# Editing a minibinder against a dual specificity protein phosphatase family protein

The target is a dual specificity protein phosphatase family protein.

Target sequence: MADISFVTPWLAVGGAIVTEEDVLSVLEKGITHVVNCRVGFDDKQLLRGRAAYLWDPAPDDRRPKPARWFTEAIRFTRAAMEDDRAKVLVHCTGGIDRSPSIAYAILRSMGYSEADAESAVLEGRPEARLPYRQYAEAAVKQFSGSGSENEGNVA

Starting binder, 64 residues: MTIETEYENTESEVEIIKDYIIEYARNYPEWFTEPIQEFEIEFKDGTSRTITLEKINGEWVEIK

In silico complex, binder last:
Amino acid sequence: MADISFVTPWLAVGGAIVTEEDVLSVLEKGITHVVNCRVGFDDKQLLRGRAAYLWDPAPDDRRPKPARWFTEAIRFTRAAMEDDRAKVLVHCTGGIDRSPSIAYAILRSMGYSEADAESAVLEGRPEARLPYRQYAEAAVKQFSGSGSENEGNVA
Amino acid sequence: MTIETEYENTESEVEIIKDYIIEYARNYPEWFTEPIQEFEIEFKDGTSRTITLEKINGEWVEIK
């Protein structure tokens, strides 16, 4: 059974999805879209099209992450949320570093303040950490600046 | 770079992981700027294997 936690009604963060039982447990919770942050395991064959799927891999090495790693997940999630019934799972191996950091970036991109995004993630999943937060912030700023006129009175 | 996997340390499953690593490196050129990249794969049974890739003509290939 998959170890996942909803951090909002539409966004979940979790650990590895490895077995059919894990997939069924994810689907039973209403997940329609899956973002997989693992490098060494691709869920595509396991999911068999039962959820929309993005493979968005990064190593959990505590090193800088490229903006694209965050912005790919943001685009995927924003497209998903055009359907009010969509629920997005972001997962890695432990659900502690990579997927919480992606979820944080997603929330920030949707207008959550830094405090509100952090609170949503850490209260929804107390074991989560945000070691890639500073790179998420840089990516969100870049995403907003490149895609639309964002206010430049900060940066 | 160290990569953890749920796959076994067998020839057939190592080939699957190599394909994932190559696709990852292809999709993130801003992360993989050196022409030679080394990956240590940690398997669920506690064993490991190192693979080395070289970018040749725009493609990552295993060397050694």

Every structure and every effect on binding described here is computed, not measured.

## Round 1: E23D

Here E23D lowers predicted binding. In the starting binder, E23 sits on the helix and lies against target W55; with aspartate, the model no longer places the binder reliably. The charge is unchanged, so the likely cost is reach, since a side chain one methylene shorter has less to lay against an indole ring. The starting design remains the parent sequence, the best so far and the base for the next edit.

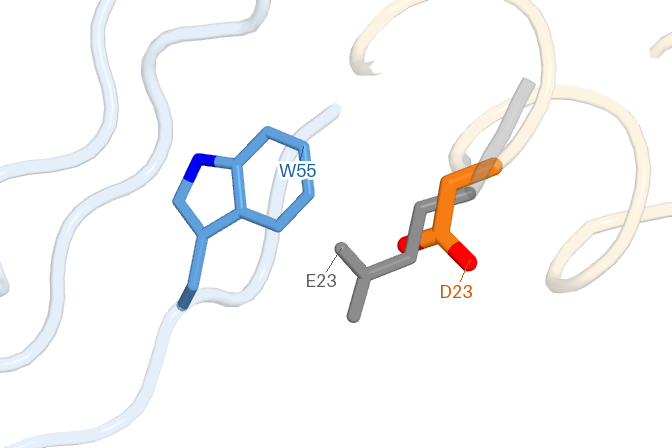
E23D beside target W55, with the old side chain in gray, the new one in orange and target residues in blue. Only one of the repeated predictions is pictured each time, with dashes for its possible hydrogen bonds; the description keeps to bonds found in a majority of the models.

## Round 2: N27K

N27K is predicted to bind far more tightly than the parent sequence. Binder N27, on the helix, makes only a backbone hydrogen bond with target R68. Lysine keeps that bond, rests against target P57 and forms a salt bridge with target E72. The gain plausibly comes from a long side chain that offers hydrocarbon along its stem and a polar group at its tip. N27K is carried forward.

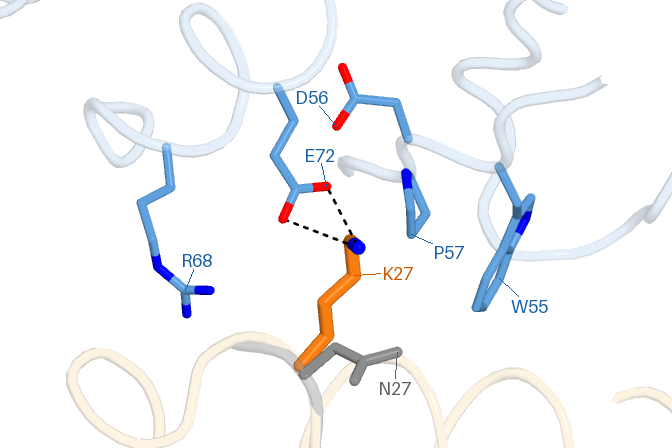
N27K with target W55, D56, P57, R68 and E72.

## Round 3: I3T and E4K

Two edits in the binder's first strand, I3T and E4K, greatly weaken modelled binding, and no dependable pose remains. In the parent sequence, I3 touches target V39, while E4 hydrogen-bonds to target T93 and pairs with target R98. Threonine offers the valine less hydrophobic surface, and lysine brings a positive charge toward an arginine. Either could be responsible, and neither is kept.

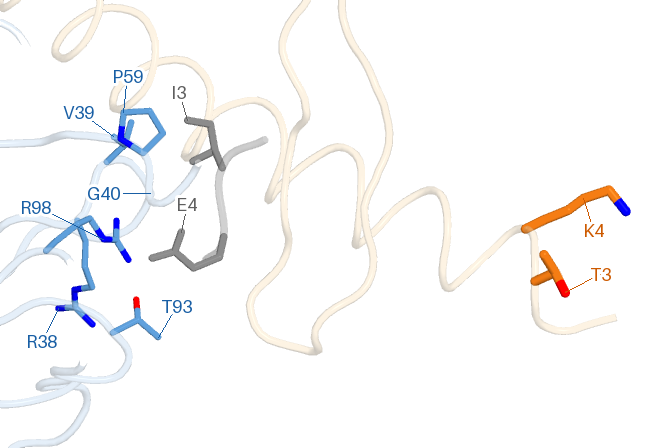
I3T and E4K laid onto the parent's pose, near target R38, V39, T93 and R98.

## Round 4: E6F and Y28W

Predicted affinity after E6F and Y28W stands far below that of the parent sequence. Both positions are in binder loops: E6 lies against target V18 and F41, and Y28 against target P66, R68 and W69. These partners might seem to invite larger rings, yet the variant has no convincing placement. Crowding at either site is possible, though there are no new contacts to confirm it. The pair is dropped.

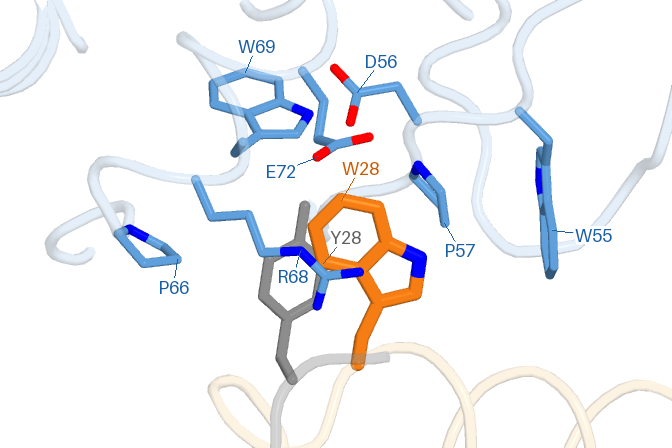
Y28W among target D56, P57, P66, R68 and W69.

## Round 5: I17V and W31L

Here I17V and W31L together raise predicted binding. Binder position 17, on the helix, only grazes target G40 with either side chain. In the loop, binder W31 spreads over target P64, K65 and P66, whereas leucine touches just P66. Elsewhere, binder E4 and E6 both gain salt bridges with target R38.

The smaller side chains may let the binder settle a little differently, but the local contacts do not explain the gain or say which edit supplies it. Both join the parent sequence.

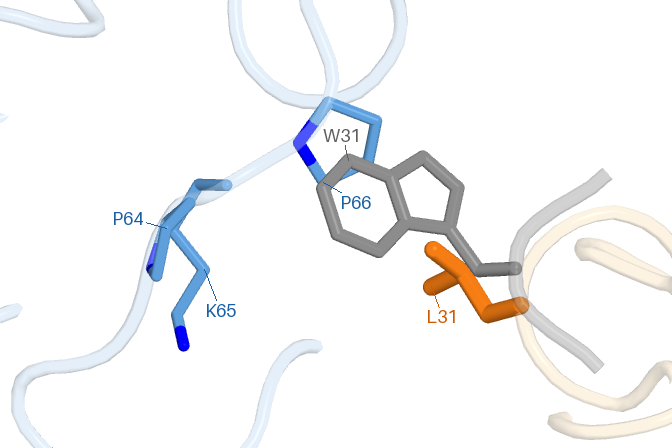
W31L beside target P64, K65 and P66.

## Round 6: M1F

M1F is expected to bind more loosely than the parent sequence. Methionine and phenylalanine both meet target P59 from the start of the binder's first strand, so the ring finds no new partner. Binder K27 also moves away from the like charge of target R68, which should hardly hurt. The contacts leave this loss unexplained, and M1 stays.

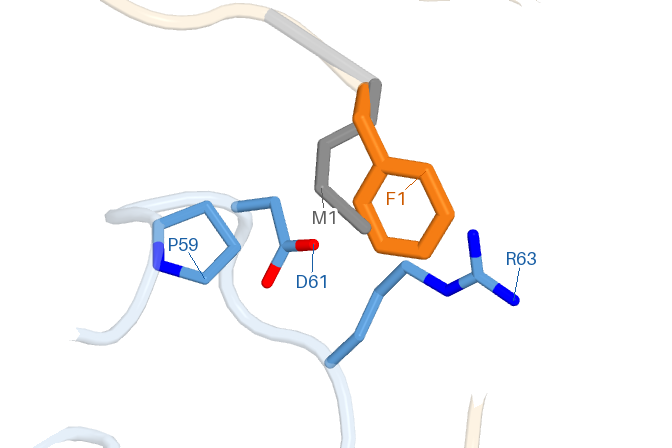
M1F near target P59, D61 and R63.

## Round 7: Y28F and L31H

Y28F and L31H, in the loop after the binder's helix, weaken predicted binding. Phenylalanine keeps the tyrosine's contacts with target P66 and R68 and adds P57 and W69. Histidine extends from target P66 to P59 and K65. Binder E30 also reaches P66, and binder K27 trades its contact with target P57 for a hydrogen bond to the target's W55 backbone, while binder Y20 loses target F41.

A broader footprint is therefore not necessarily a better one. Removing the tyrosine hydroxyl or setting a polar ring among prolines could each carry a cost. The parent sequence is unchanged.

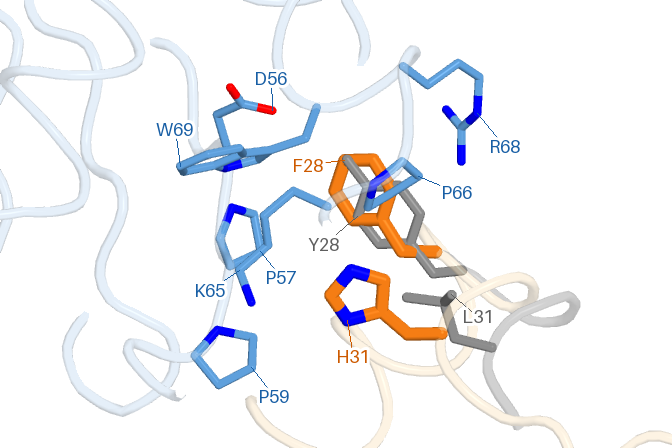
Y28F and L31H with target P57, P59, K65, P66, R68 and W69.

## Round 8: M1Q and Y28Q

Computed affinity after M1Q and Y28Q falls far below that of the parent sequence, and the binder's position becomes uncertain. Binder M1 normally covers target P59, and binder Y28 lies against target P66 and R68. Glutamine puts a polar amide at both sites, probably a poor substitute for nonpolar surface against a proline ring. The two effects cannot be separated, and both edits are discarded.

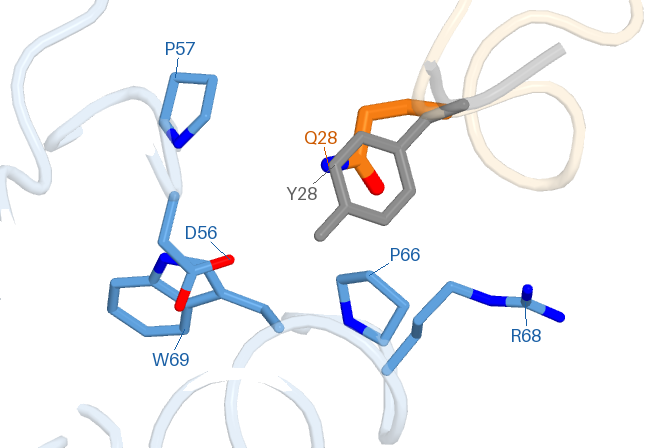
Y28Q with target D56, P57, P66, R68 and W69.

## Round 9: E6R and K27Y

Here E6R and K27Y sharply lower predicted binding, leaving no trustworthy model of the complex. In the parent sequence, binder E6 forms a salt bridge with target R38, and binder K27 forms one with target E72. Arginine would confront R38 with a like charge, while tyrosine cannot pair ionically with E72 and is bulkier than lysine. Either change may contribute, and neither is retained.

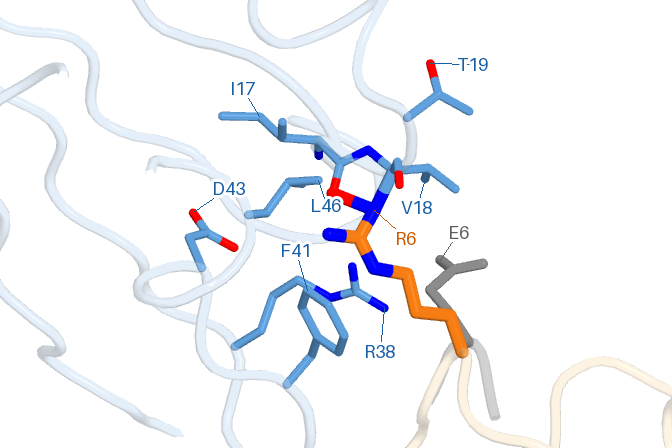
E6R near target I17, V18, R38 and F41.

## Round 10: M1Y and I3S

The variant with M1Y and I3S is predicted to be far looser than the parent sequence and cannot be placed with confidence. Binder M1 and I3 present hydrophobic side chains from the first strand to target P59 and V39. Serine is probably too small and polar to cover the valine, which would fit round 3, but a ring at position 1 already scored a loss by itself in round 6. Both edits are set aside.

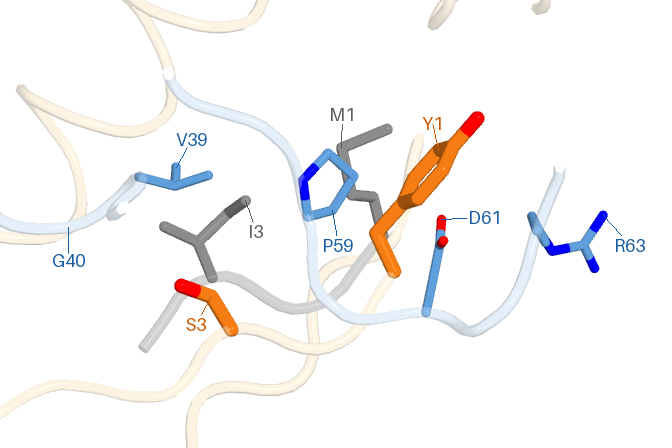
M1Y and I3S near target V39, G40 and P59.

## Round 11: E6H and E23P

E6H and E23P in the binder greatly weaken computed binding, with no reliable pose to inspect. Histidine gives up the negative charge that E6 presents to target R38 and brings a ring toward target V18 and F41. Proline removes the long side chain lying against target W55 and, lacking a backbone NH, could distort the binder's helix. The parent sequence keeps both glutamates.

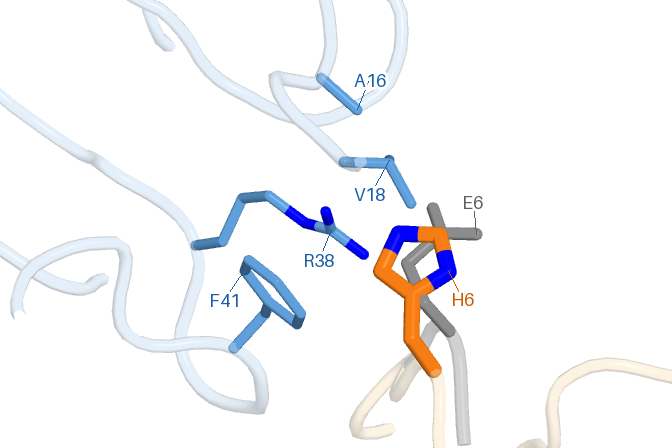
E6H with target A16, V18, R38 and F41.

## Round 12: E6L and Y28R

Predicted affinity after E6L and Y28R is far below that of the parent sequence, and the binding arrangement is unresolved. Leucine at binder position 6 might suit target V18 and F41, but it offers no polar partner to target R38. Arginine at binder position 28 replaces an aromatic ring with a positive charge beside target R68. Both are plausible liabilities, and neither edit goes forward.

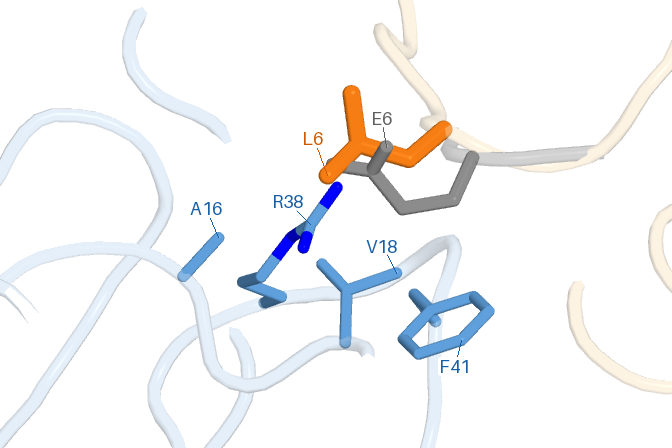
E6L laid onto the parent's pose, with target A16, V18, R38 and F41.

## Round 13: E6I and Y24W

Here E6I and Y24W lower modelled binding. Binder I6 still meets target V18 and F41 but loses target R38, as does binder E4. On the helix, Y24 lies across target V39, P57, A58 and P59; tryptophan keeps all of these except A58. Binder M1 comes away from P59, although binder Y20 gains target W55 and binder Y28 gains a hydrogen bond to target D56.

Leaving R38 without these polar partners may be costly, or the larger ring may fit its patch less well. The parent sequence stands.

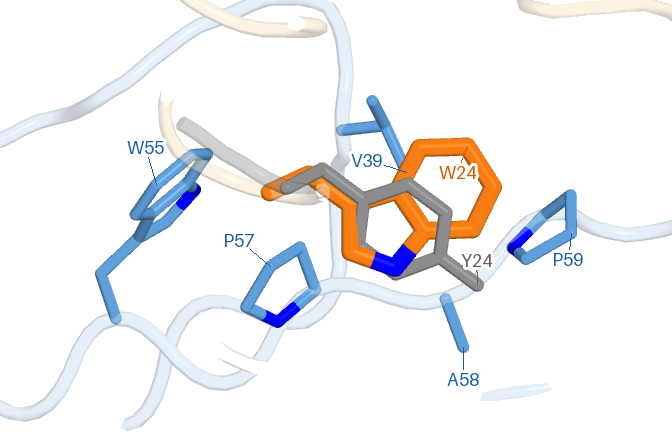
Y24W against target V39, W55, P57, A58 and P59.

## Round 14: E4Q and K27Y

E4Q with K27Y is expected to bind far more weakly than the parent sequence. Binder E4 forms salt bridges with target R38 and R98 and a hydrogen bond with target T93, whereas glutamine merely brushes R38, G40 and T93. Binder Y27 keeps the backbone hydrogen bond with target R68, but loses target P57 and reaches target E72 with a hydrogen bond in place of a salt bridge. Binder E30 also loses its salt bridge with R68.

Glutamine is nearly the same shape as glutamate, so its lost contacts suggest that charge matters at position 4. K27Y was also in round 9, however, and may account for much of the drop. Both edits are left behind.

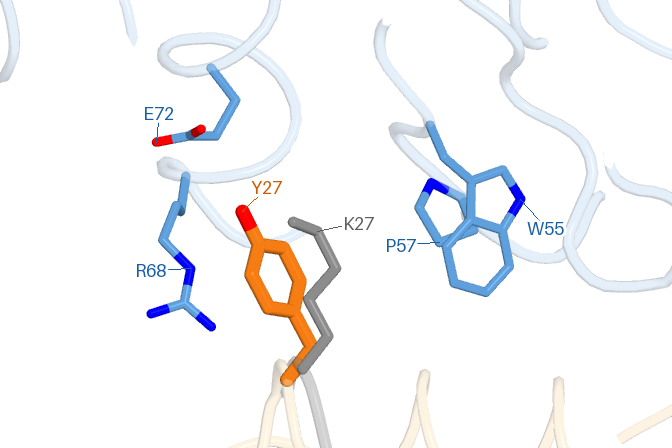
K27Y with target W55, P57, R68 and E72.

## Round 15: E6N and Y24M

E6N and Y24M in the binder strengthen predicted binding. N6 stays against target V18 and F41, replaces the salt bridge to target R38 with a hydrogen bond, and adds another to the backbone of target I17. M24 covers the same target residues as tyrosine did: V39, P57, A58 and P59. Binder Y20 gains target W55, and binder Y28 hydrogen-bonds to target D56. Binder K27 leaves target P57, E72 and the nearby charge of R68, and bonds to the W55 backbone.

The inference is that position 6 benefits from compact hydrogen bonding and need not be charged, while flexible methionine may adapt well to its patch. Neither edit is tested alone, so neither can claim the gain. Both enter the parent sequence.

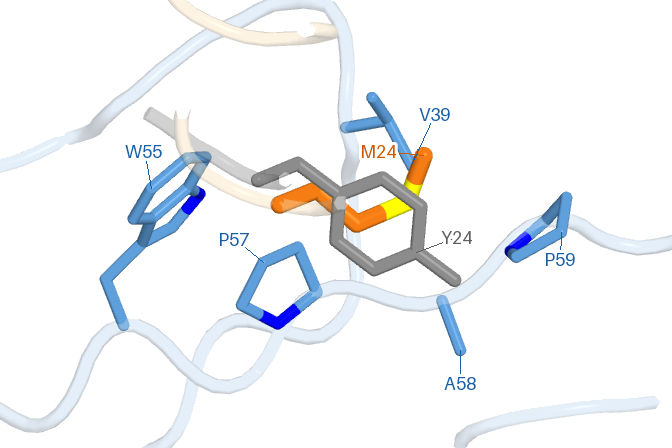
Y24M against target V39, W55, P57, A58 and P59.

## Round 16: Y28E

Predicted affinity after Y28E stands below that of the parent sequence. Glutamate keeps contact with target P66 and forms a salt bridge with target R68, but gives up the tyrosine's hydrogen bond to target D56 and its contact with target W69. Binder K27 loses the W55 backbone, and binder E30 loses P66. An exposed salt bridge apparently does not repay the loss of a ring with a well-placed hydroxyl, so Y28 stays.

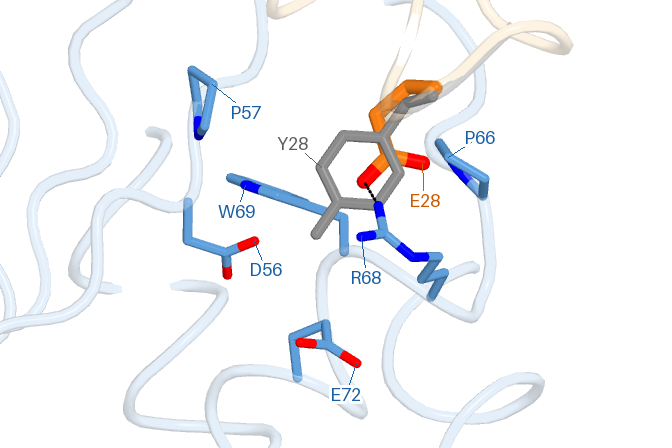
Y28E with target D56, P57, P66, R68, W69 and E72.

## Round 17: E30K

Here E30K lowers predicted binding by a large margin, and the model finds no secure placement. Binder E30, in the loop after the helix, rests against target P66 and has paired with target R68 in an earlier parent. With target K65 also next to that proline, repulsion of the new lysine is a reasonable explanation. The edit is not kept.

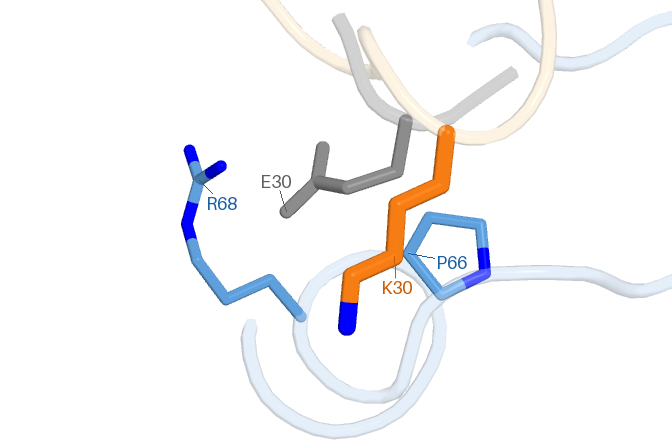
E30K laid onto the parent's pose, beside target P66 and R68.

## The final design and what the target favors

The best design overall comes from round 15 and carries E6N, I17V, Y24M, N27K and W31L. It is predicted to bind far better than the start, with a confidently modelled interface.

Final sequence: MTIETNYENTESEVEIVKDYIIEMARKYPELFTEPIQEFEIEFKDGTSRTITLEKINGEWVEIK

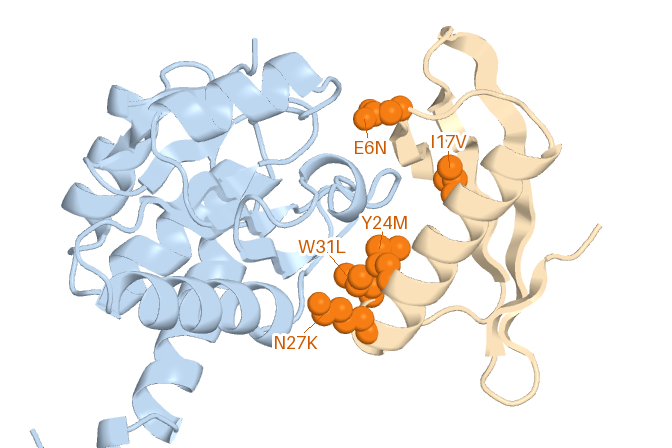
The final complex, with the target in pale blue, the binder in pale orange and the side chains that differ from the start as orange spheres.

Along the binder's first strand and the following loop, the predictions favor aliphatic side chains at M1 and I3, over target P59 and V39, and an acid at position 4 for target R38 and R98. Position 6 does best as a small amide, bonding to target R38 and the target's I17 backbone. Binder T5, Y7 and Y20 engage the target's G40–D42 loop but are untested.

On the helix, they favor the reach of E23 against target W55, a flexible hydrophobe such as M24 over target V39 and P57–P59, and lysine at 27. That lysine is the only edit shown to improve the prediction on its own, although its salt bridge is absent from the final model. In the next loop, they favor tyrosine at 28 between target D56, P66, R68 and W69, an acid at 30, and leucine at 31 against the prolines.

The predictions argue against positive charge at binder positions 4, 6, 28 and 30, rings at 1, 6 and 27, small polar residues at 3, shortening E23, and replacing Y28. Many of these warnings rest on paired edits; those from M1F, E23D, Y28E and E30K stand on their own.